Edits to a minibinder against Buchnera aphidicola single-stranded DNA-binding protein

The target is the SSB domain of single-stranded DNA-binding protein from Buchnera aphidicola subsp. Baizongia pistaciae.

Target sequence: INKVILIGYLGQDPDVRYMQNGSAVTNITLATSETWKDKNNGEIKEKTEWHRIVFFNKLAEIAGEYLKKGSQVYIEGSLQTRKWKDQNGIERYITEIIVSVGGTMQ

Starting minibinder sequence: LRFDDRTRARLKAFGFSDAQTDDTMRLVQEFVADFARKDGPDDPGLSEDEKIAAAAREFGNNSFLFRFMMMYVANKVESQATKDLIVRFVAQ

Backbone model:
Amino acid sequence: INKVILIGYLGQDPDVRYMQNGSAVTNITLATSETWKDKNNGEIKEKTEWHRIVFFNKLAEIAGEYLKKGSQVYIEGSLQTRKWKDQNGIERYITEIIVSVGGTMQ
Amino acid sequence: LRFDDRTRARLKAFGFSDAQTDDTMRLVQEFVADFARKDGPDDPGLSEDEKIAAAAREFGNNSFLFRFMMMYVANKVESQATKDLIVRFVAQ
Repeated sequence: INKVILIGYLGQDPDVRYMQNGSAVTNITLATSETWKDKNNGEIKEKTEWHRIVFFNKLAEIAGEYLKKGSQVYIEGSLQTRKWKDQNGIERYITEIIVSVGGTMQ
Repeated sequence: LRFDDRTRARLKAFGFSDAQTDDTMRLVQEFVADFARKDGPDDPGLSEDEKIAAAAREFGNNSFLFRFMMMYVANKVESQATKDLIVRFVAQ
């Protein structure tokens, strides 16, 4: 099973782009925060994790239309790691969360 | 069951008061109507009410789309208490 469920806040407005065939792709960055009390000293601790979310096609259009910086959003998707080369030719890995409606309709 | 009646029943069962349910449903209905206008079928044989009903079925029949819509509504609700209830309702 490859499933991710998040509720978090957008760090920036959605980045909406269109492929050559006219299909939409929308990228967002999503912040999730966890807060706990440190057992050693009793202080409140907080950790923020940033997630890269990718929407395709209809979901991309909906995300681009209805989300903005600071919006709280429900995300359900799957992890996908891809490889890319930077300007210096170094291979780098990026993990993204792919949102697919079809995965929940089966 | 109709989308509005089913959604009201779910909110009340989760613990929303009548006032909280009414405020939430007003925004839900606004979202569905806006979506139907922008993304509904361009069929000249369909009335506006039929387009809204089709959009409502789409959001009522897809758990992800429903939760996405509810979180959008949570961003719009003025009452922090109601917003917190919506977030918990979505997270279950």

All structures and the effects of every edit are computed predictions rather than measurements.

Candidate 1. The edit is Phe64 to Trp in binder helix 4, where the phenylalanine rests against target Leu59, Tyr74, Ile75, Glu76 and Val99. Calculations indicate that it disfavors complex formation relative to the starting design, which remains the baseline. The tryptophan keeps most of these contacts but exchanges target Ile75 for Phe55. Its larger ring probably fits this mostly hydrophobic site less well.

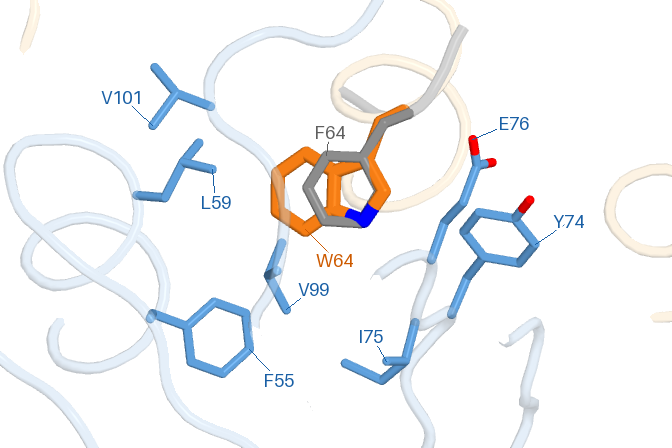
Binder Phe64 to Trp, with the old side chain in gray, the new one in orange and target residues, including Phe55, Leu59, Tyr74 and Ile75, in blue. Only one of the repeated predictions is pictured each time, with dashes for its possible hydrogen bonds; the text goes by what most predictions agree on, which may be fewer bonds.

Candidate 2. Binder Phe64 to Ala replaces the same ring, which lies between target Leu59 and the strand bearing Tyr74. The resulting design is predicted to bind far more loosely than the baseline. Alanine makes no stable contact with the target, and its methyl group presumably leaves empty the space that the ring fills.

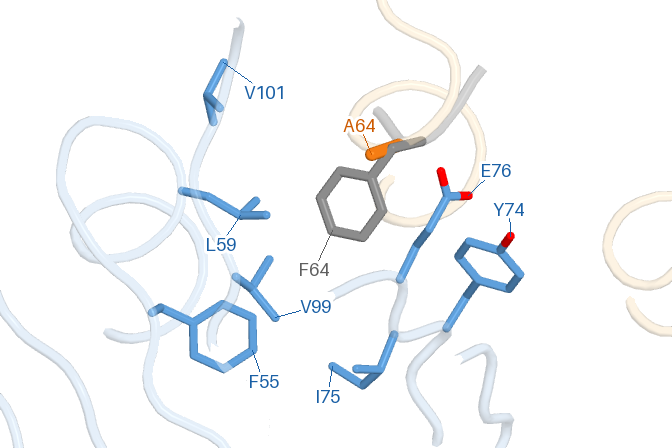
Binder Phe64 to Ala, shown with target residues including Leu59, Tyr74, Ile75 and Val99.

Candidate 3. Arg67 to Ile, in binder helix 4, replaces a side chain that lies against target Tyr74 and hydrogen bonds to it. The substitution reduces predicted affinity. Isoleucine still touches Tyr74 but cannot form the hydrogen bond, and the salt bridge from binder Glu58 to target Lys58 disappears, as does the contact of binder Phe64 with target Leu59. A short, branched, uncharged side chain may suit this position less than a long, positive one.

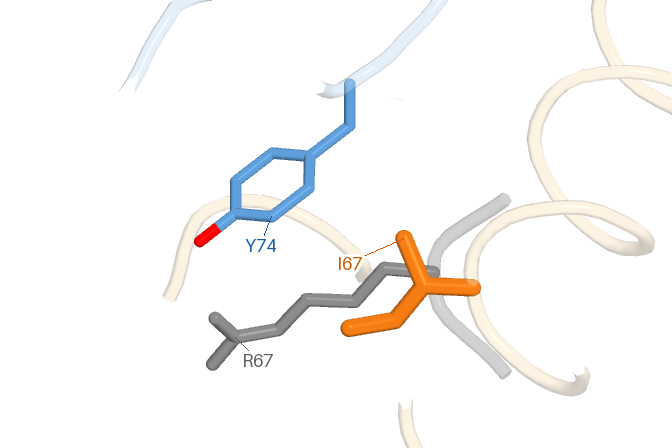
Binder Arg67 to Ile beside target Tyr74.

Candidate 4. Binder Arg67 to Lys changes the same partner of target Tyr74. Predicted affinity improves, and this candidate becomes the baseline. Lysine lies against Tyr74 without the hydrogen bond, so that bond appears dispensable, and the backbone of binder Phe35 gains a hydrogen bond to target Tyr66. Lysine retains the reach and charge that isoleucine lacks, but its own contacts do not explain an advantage over arginine.

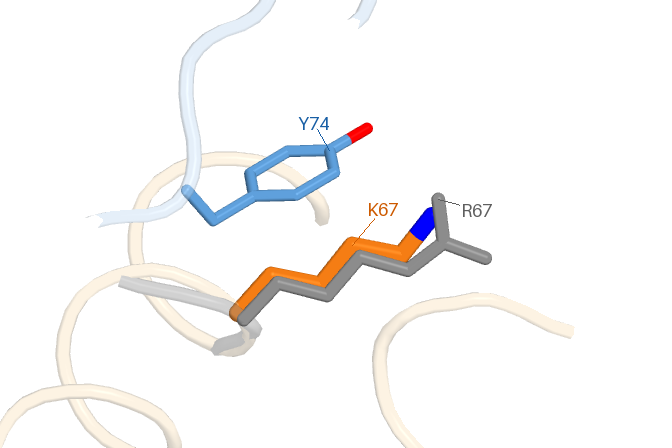
Binder Arg67 to Lys beside target Tyr74.

Candidate 5. Two binder edits come together, Phe35 to Tyr in helix 2 and Gly45 to Asp in a loop. Phe35 touches target Ile62 and hydrogen bonds through its backbone to target Tyr66, whereas Gly45 has no lasting target contact. The doubly edited form is predicted to perform slightly better than the baseline, and both edits are carried forward. Tyr35 preserves the old contacts and adds a hydrogen bond to target Lys58, while Asp45 stays out of the interface. The added bond is a plausible cause, although neither edit is tested alone.

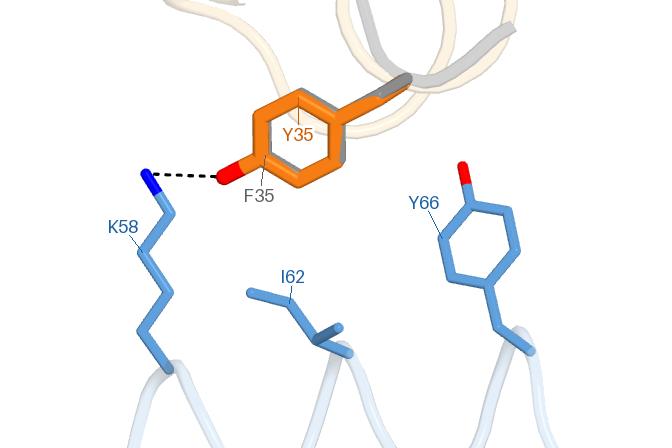
Binder Phe35 to Tyr with target Lys58, Ile62 and Tyr66.

Candidate 6. Met71 to His alters a residue of binder helix 4 that lies along target strand residues Gln72, Val73 and Tyr74. Calculations indicate that the edit strongly disfavors complex formation. Histidine touches target Ile7 and Tyr74 but leaves Gln72 and Val73, and binder Asn75 loses both its packing against target Gln72 and its hydrogen bond to that residue's backbone. A rigid, polar ring seems unable to follow the strand as flexible, nonpolar methionine does.

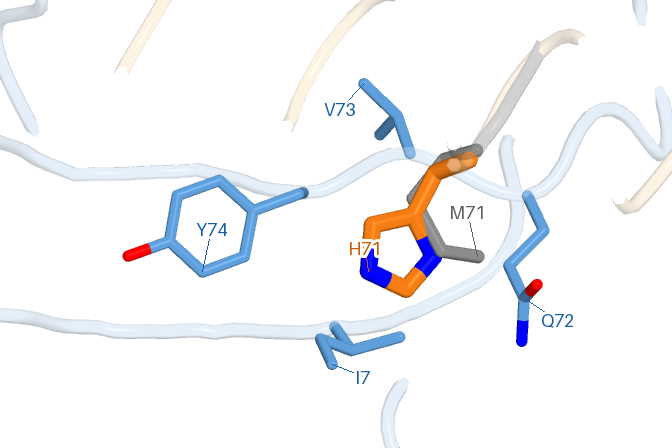
Binder Met71 to His with target Ile7, Gln72, Val73 and Tyr74.

Candidate 7. Binder Met71 to Tyr again replaces the side chain covering target Gln72, Val73 and Tyr74. This design is modelled as a looser binder than the baseline. Like histidine, tyrosine reaches only target Ile7 and Tyr74. The binder also shifts on the target, and its Tyr35 loses the hydrogen bonds to target Lys58 and Tyr66. Together, the two variants suggest that a ring is hard to accommodate here.

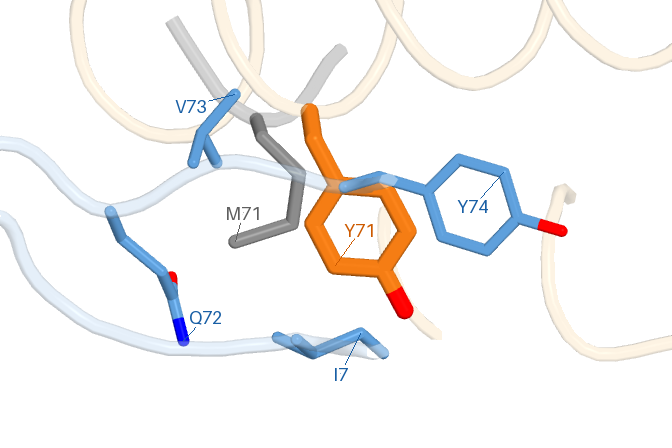
Binder Met71 to Tyr with target Ile7, Gln72, Val73 and Tyr74.

Candidate 8. Asp49 to Glu lengthens an acidic residue of binder helix 3 that has no persistent target contact. The substitution is about neutral for predicted affinity and is not retained. Glutamate also stays clear of the target. Although a few contacts change elsewhere, an edit that conserves charge outside the interface probably matters little.

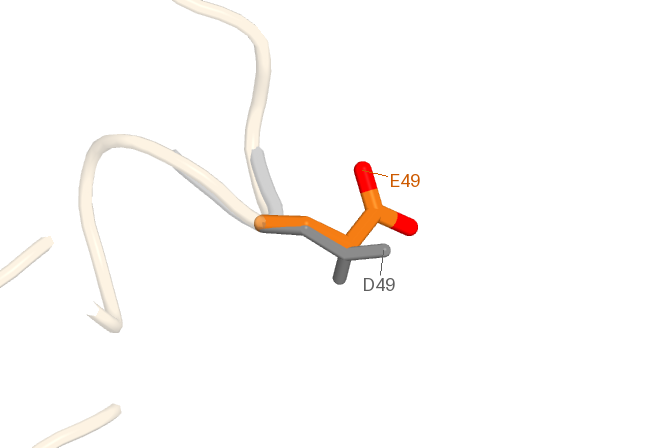
Binder Asp49 to Glu, with no target residue near enough to be drawn.

Candidate 9. Asp39 to Phe, in binder helix 2, replaces a carboxylate that sits near target Glu61 and Glu65. Predicted affinity improves, making this candidate the baseline. The phenyl ring settles against Glu61, Ile62, Glu65 and Tyr66 on the target helix. The edit probably both relieves repulsion between negative charges and buries nonpolar surface, which the carbon chains of glutamates can also supply.

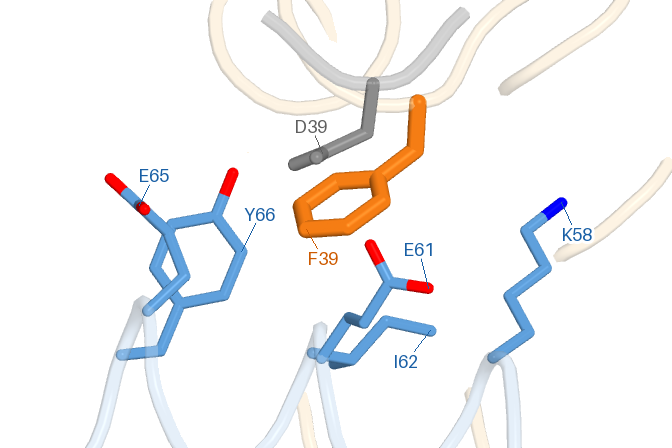
Binder Asp39 to Phe with target Lys58, Glu61, Ile62, Glu65 and Tyr66.

Candidate 10. Asn62 to Phe changes a binder loop residue that only grazes target Val101. The edited form is predicted to perform on a par with the baseline, which stands. Phenylalanine meets target Gly103, while binder Tyr35 loses its hydrogen bond to target Lys58. The new contact may be too modest to matter, or may be offset by that loss.

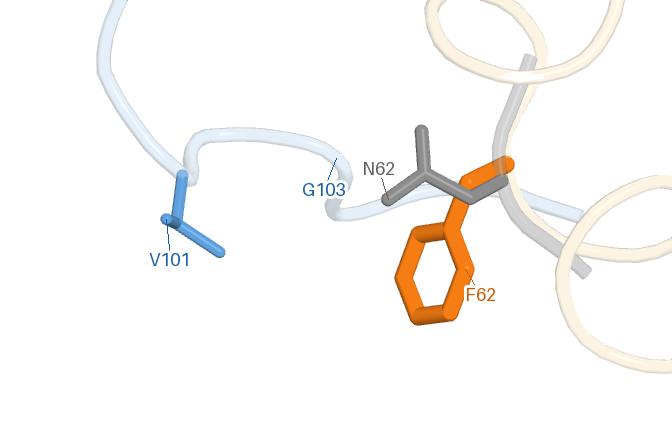
Binder Asn62 to Phe with target Val101 and Gly103.

Candidate 11. Binder Phe39 to Tyr adds a hydroxyl to the ring that rests on target Glu61, Ile62, Glu65 and Tyr66. Calculations indicate that the edit is roughly neutral toward complex formation, and phenylalanine is kept. Tyrosine forms hydrogen bonds with target Glu65, with the backbone of Glu61 and, through its own backbone, with Lys58. However, it no longer touches target Ile62, and binder Phe68 parts from target Tyr66. The polar gains appear to be balanced by lost packing.

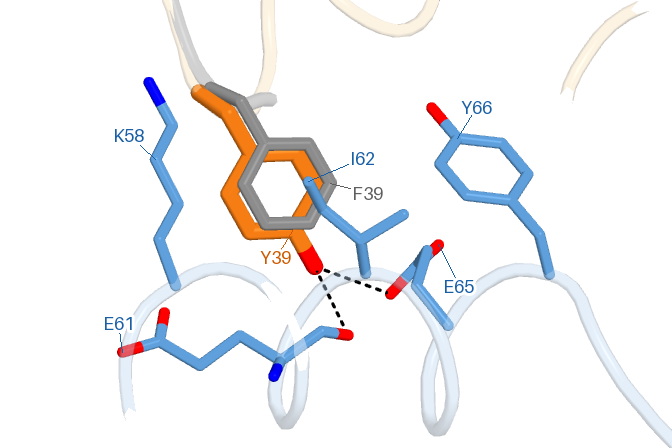
Binder Phe39 to Tyr with target Lys58, Glu61, Ile62, Glu65 and Tyr66.

Candidate 12. Leu1 to Asn, at the binder's N terminus, is paired with Lys83 to Arg in helix 5. Neither original residue contacts the target consistently. The resulting design is expected to bind about as tightly as the baseline, and neither edit is retained. Asn1 remains unengaged, Arg83 hydrogen bonds to target Gln72, and binder Phe64 loses contact with target Glu76. A peripheral hydrogen bond may add little because it competes with water.

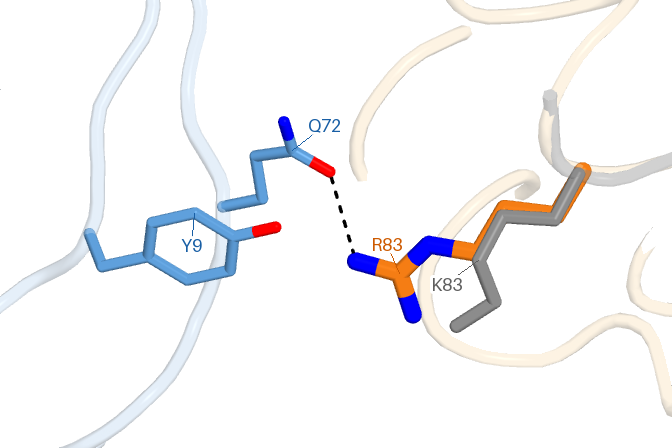
Binder Lys83 to Arg with target Tyr9 and Gln72.

Candidate 13. Binder Asn62 to Trp enlarges the loop residue that lightly brushes target Val101. The substitution leaves predicted affinity about the same and is not carried forward. Tryptophan spreads over target Val101, Gly102, Thr104 and Met105, but packing is lost between binder Phe64 and target Glu76 and between binder Asn75 and target Gln72. As with phenylalanine here, extra contact with this stretch seems to bring no net benefit.

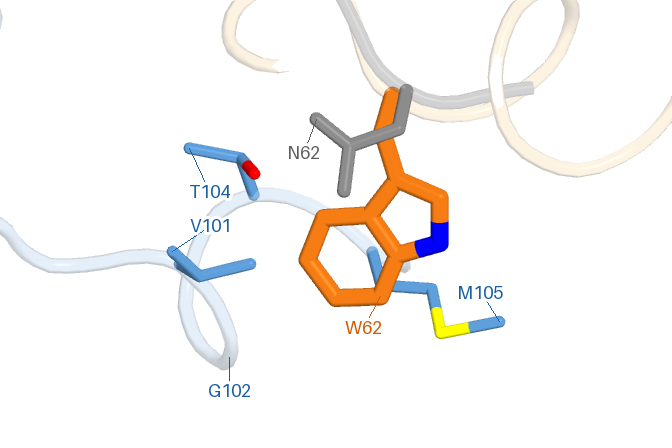
Binder Asn62 to Trp with target Val101, Gly102, Thr104 and Met105.

Candidate 14. Binder Phe64 to Val replaces the ring that now contacts target Leu59, Tyr74, Ile75, Glu76, Val99 and Val101. Against the target, the valine form is predicted to perform worse than the baseline. Of those residues, valine reaches only Glu76. Taken with alanine and tryptophan, this suggests that the site depends on size and shape as well as nonpolar character.

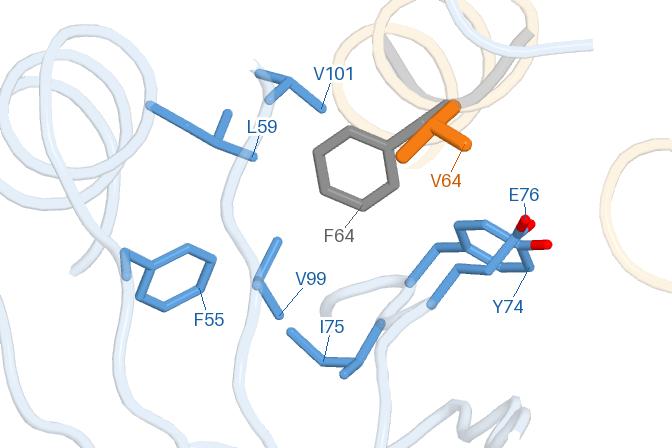
Binder Phe64 to Val, shown with target residues including Leu59, Tyr74, Glu76 and Val99.

Candidate 15. Binder Lys67 to Arg restores the starting residue where lysine lies against target Tyr74. Predicted affinity is essentially maintained, and lysine stays. Arginine recovers the hydrogen bond to Tyr74 and other binder residues gain contacts with target Gly102 and Met105, while binder Phe64 loses target Glu76. The preference for lysine in candidate 4 does not recur, so it may be small or depend on the surrounding sequence.

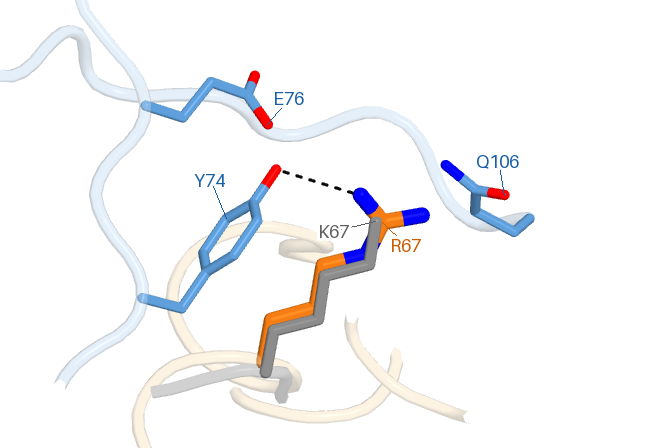
Binder Lys67 to Arg with target Tyr74, Glu76 and Gln106.

The best design overall is candidate 9, which carries Phe35 to Tyr, Asp39 to Phe, Gly45 to Asp and Arg67 to Lys. It is predicted to bind far better than the starting design, and its interface is modelled with confidence.

Final sequence: LRFDDRTRARLKAFGFSDAQTDDTMRLVQEFVADYARKFGPDDPDLSEDEKIAAAAREFGNNSFLFKFMMMYVANKVESQATKDLIVRFVAQ

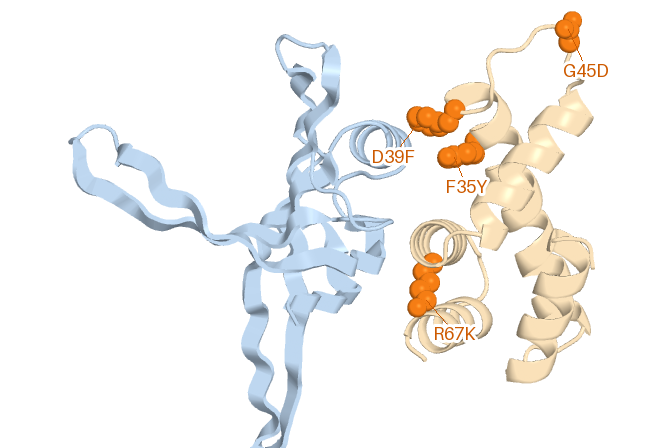
The final complex, with the target in pale blue, the binder in pale orange and side chains that differ from the start as orange spheres.

The predictions favor a binder that covers both the target strand around Tyr74 and the helix from Lys58 to Tyr66. At the strand, they favor phenylalanine at binder position 64, flexible methionine at 71 and a long, positive side chain at 67, with lysine at least as good as arginine. At the helix, they favor an aromatic ring at binder position 39 and, more tentatively, tyrosine at 35. Binder Phe31, Phe68 and Tyr72 also rest on target Tyr66, binder Lys38 and Glu58 form salt bridges with target Glu65 and Lys58, respectively, and binder Asn75 bonds to the backbone of target Gln72, although no edit tests these positions.

The predictions disfavor shrinking or enlarging binder Phe64, placing a ring at 71, using isoleucine at 67 and leaving an acidic residue at 39 beside target Glu61 and Glu65. They show no net reward for large rings at binder position 62 or for extra hydrogen bonds from positions 39 and 83.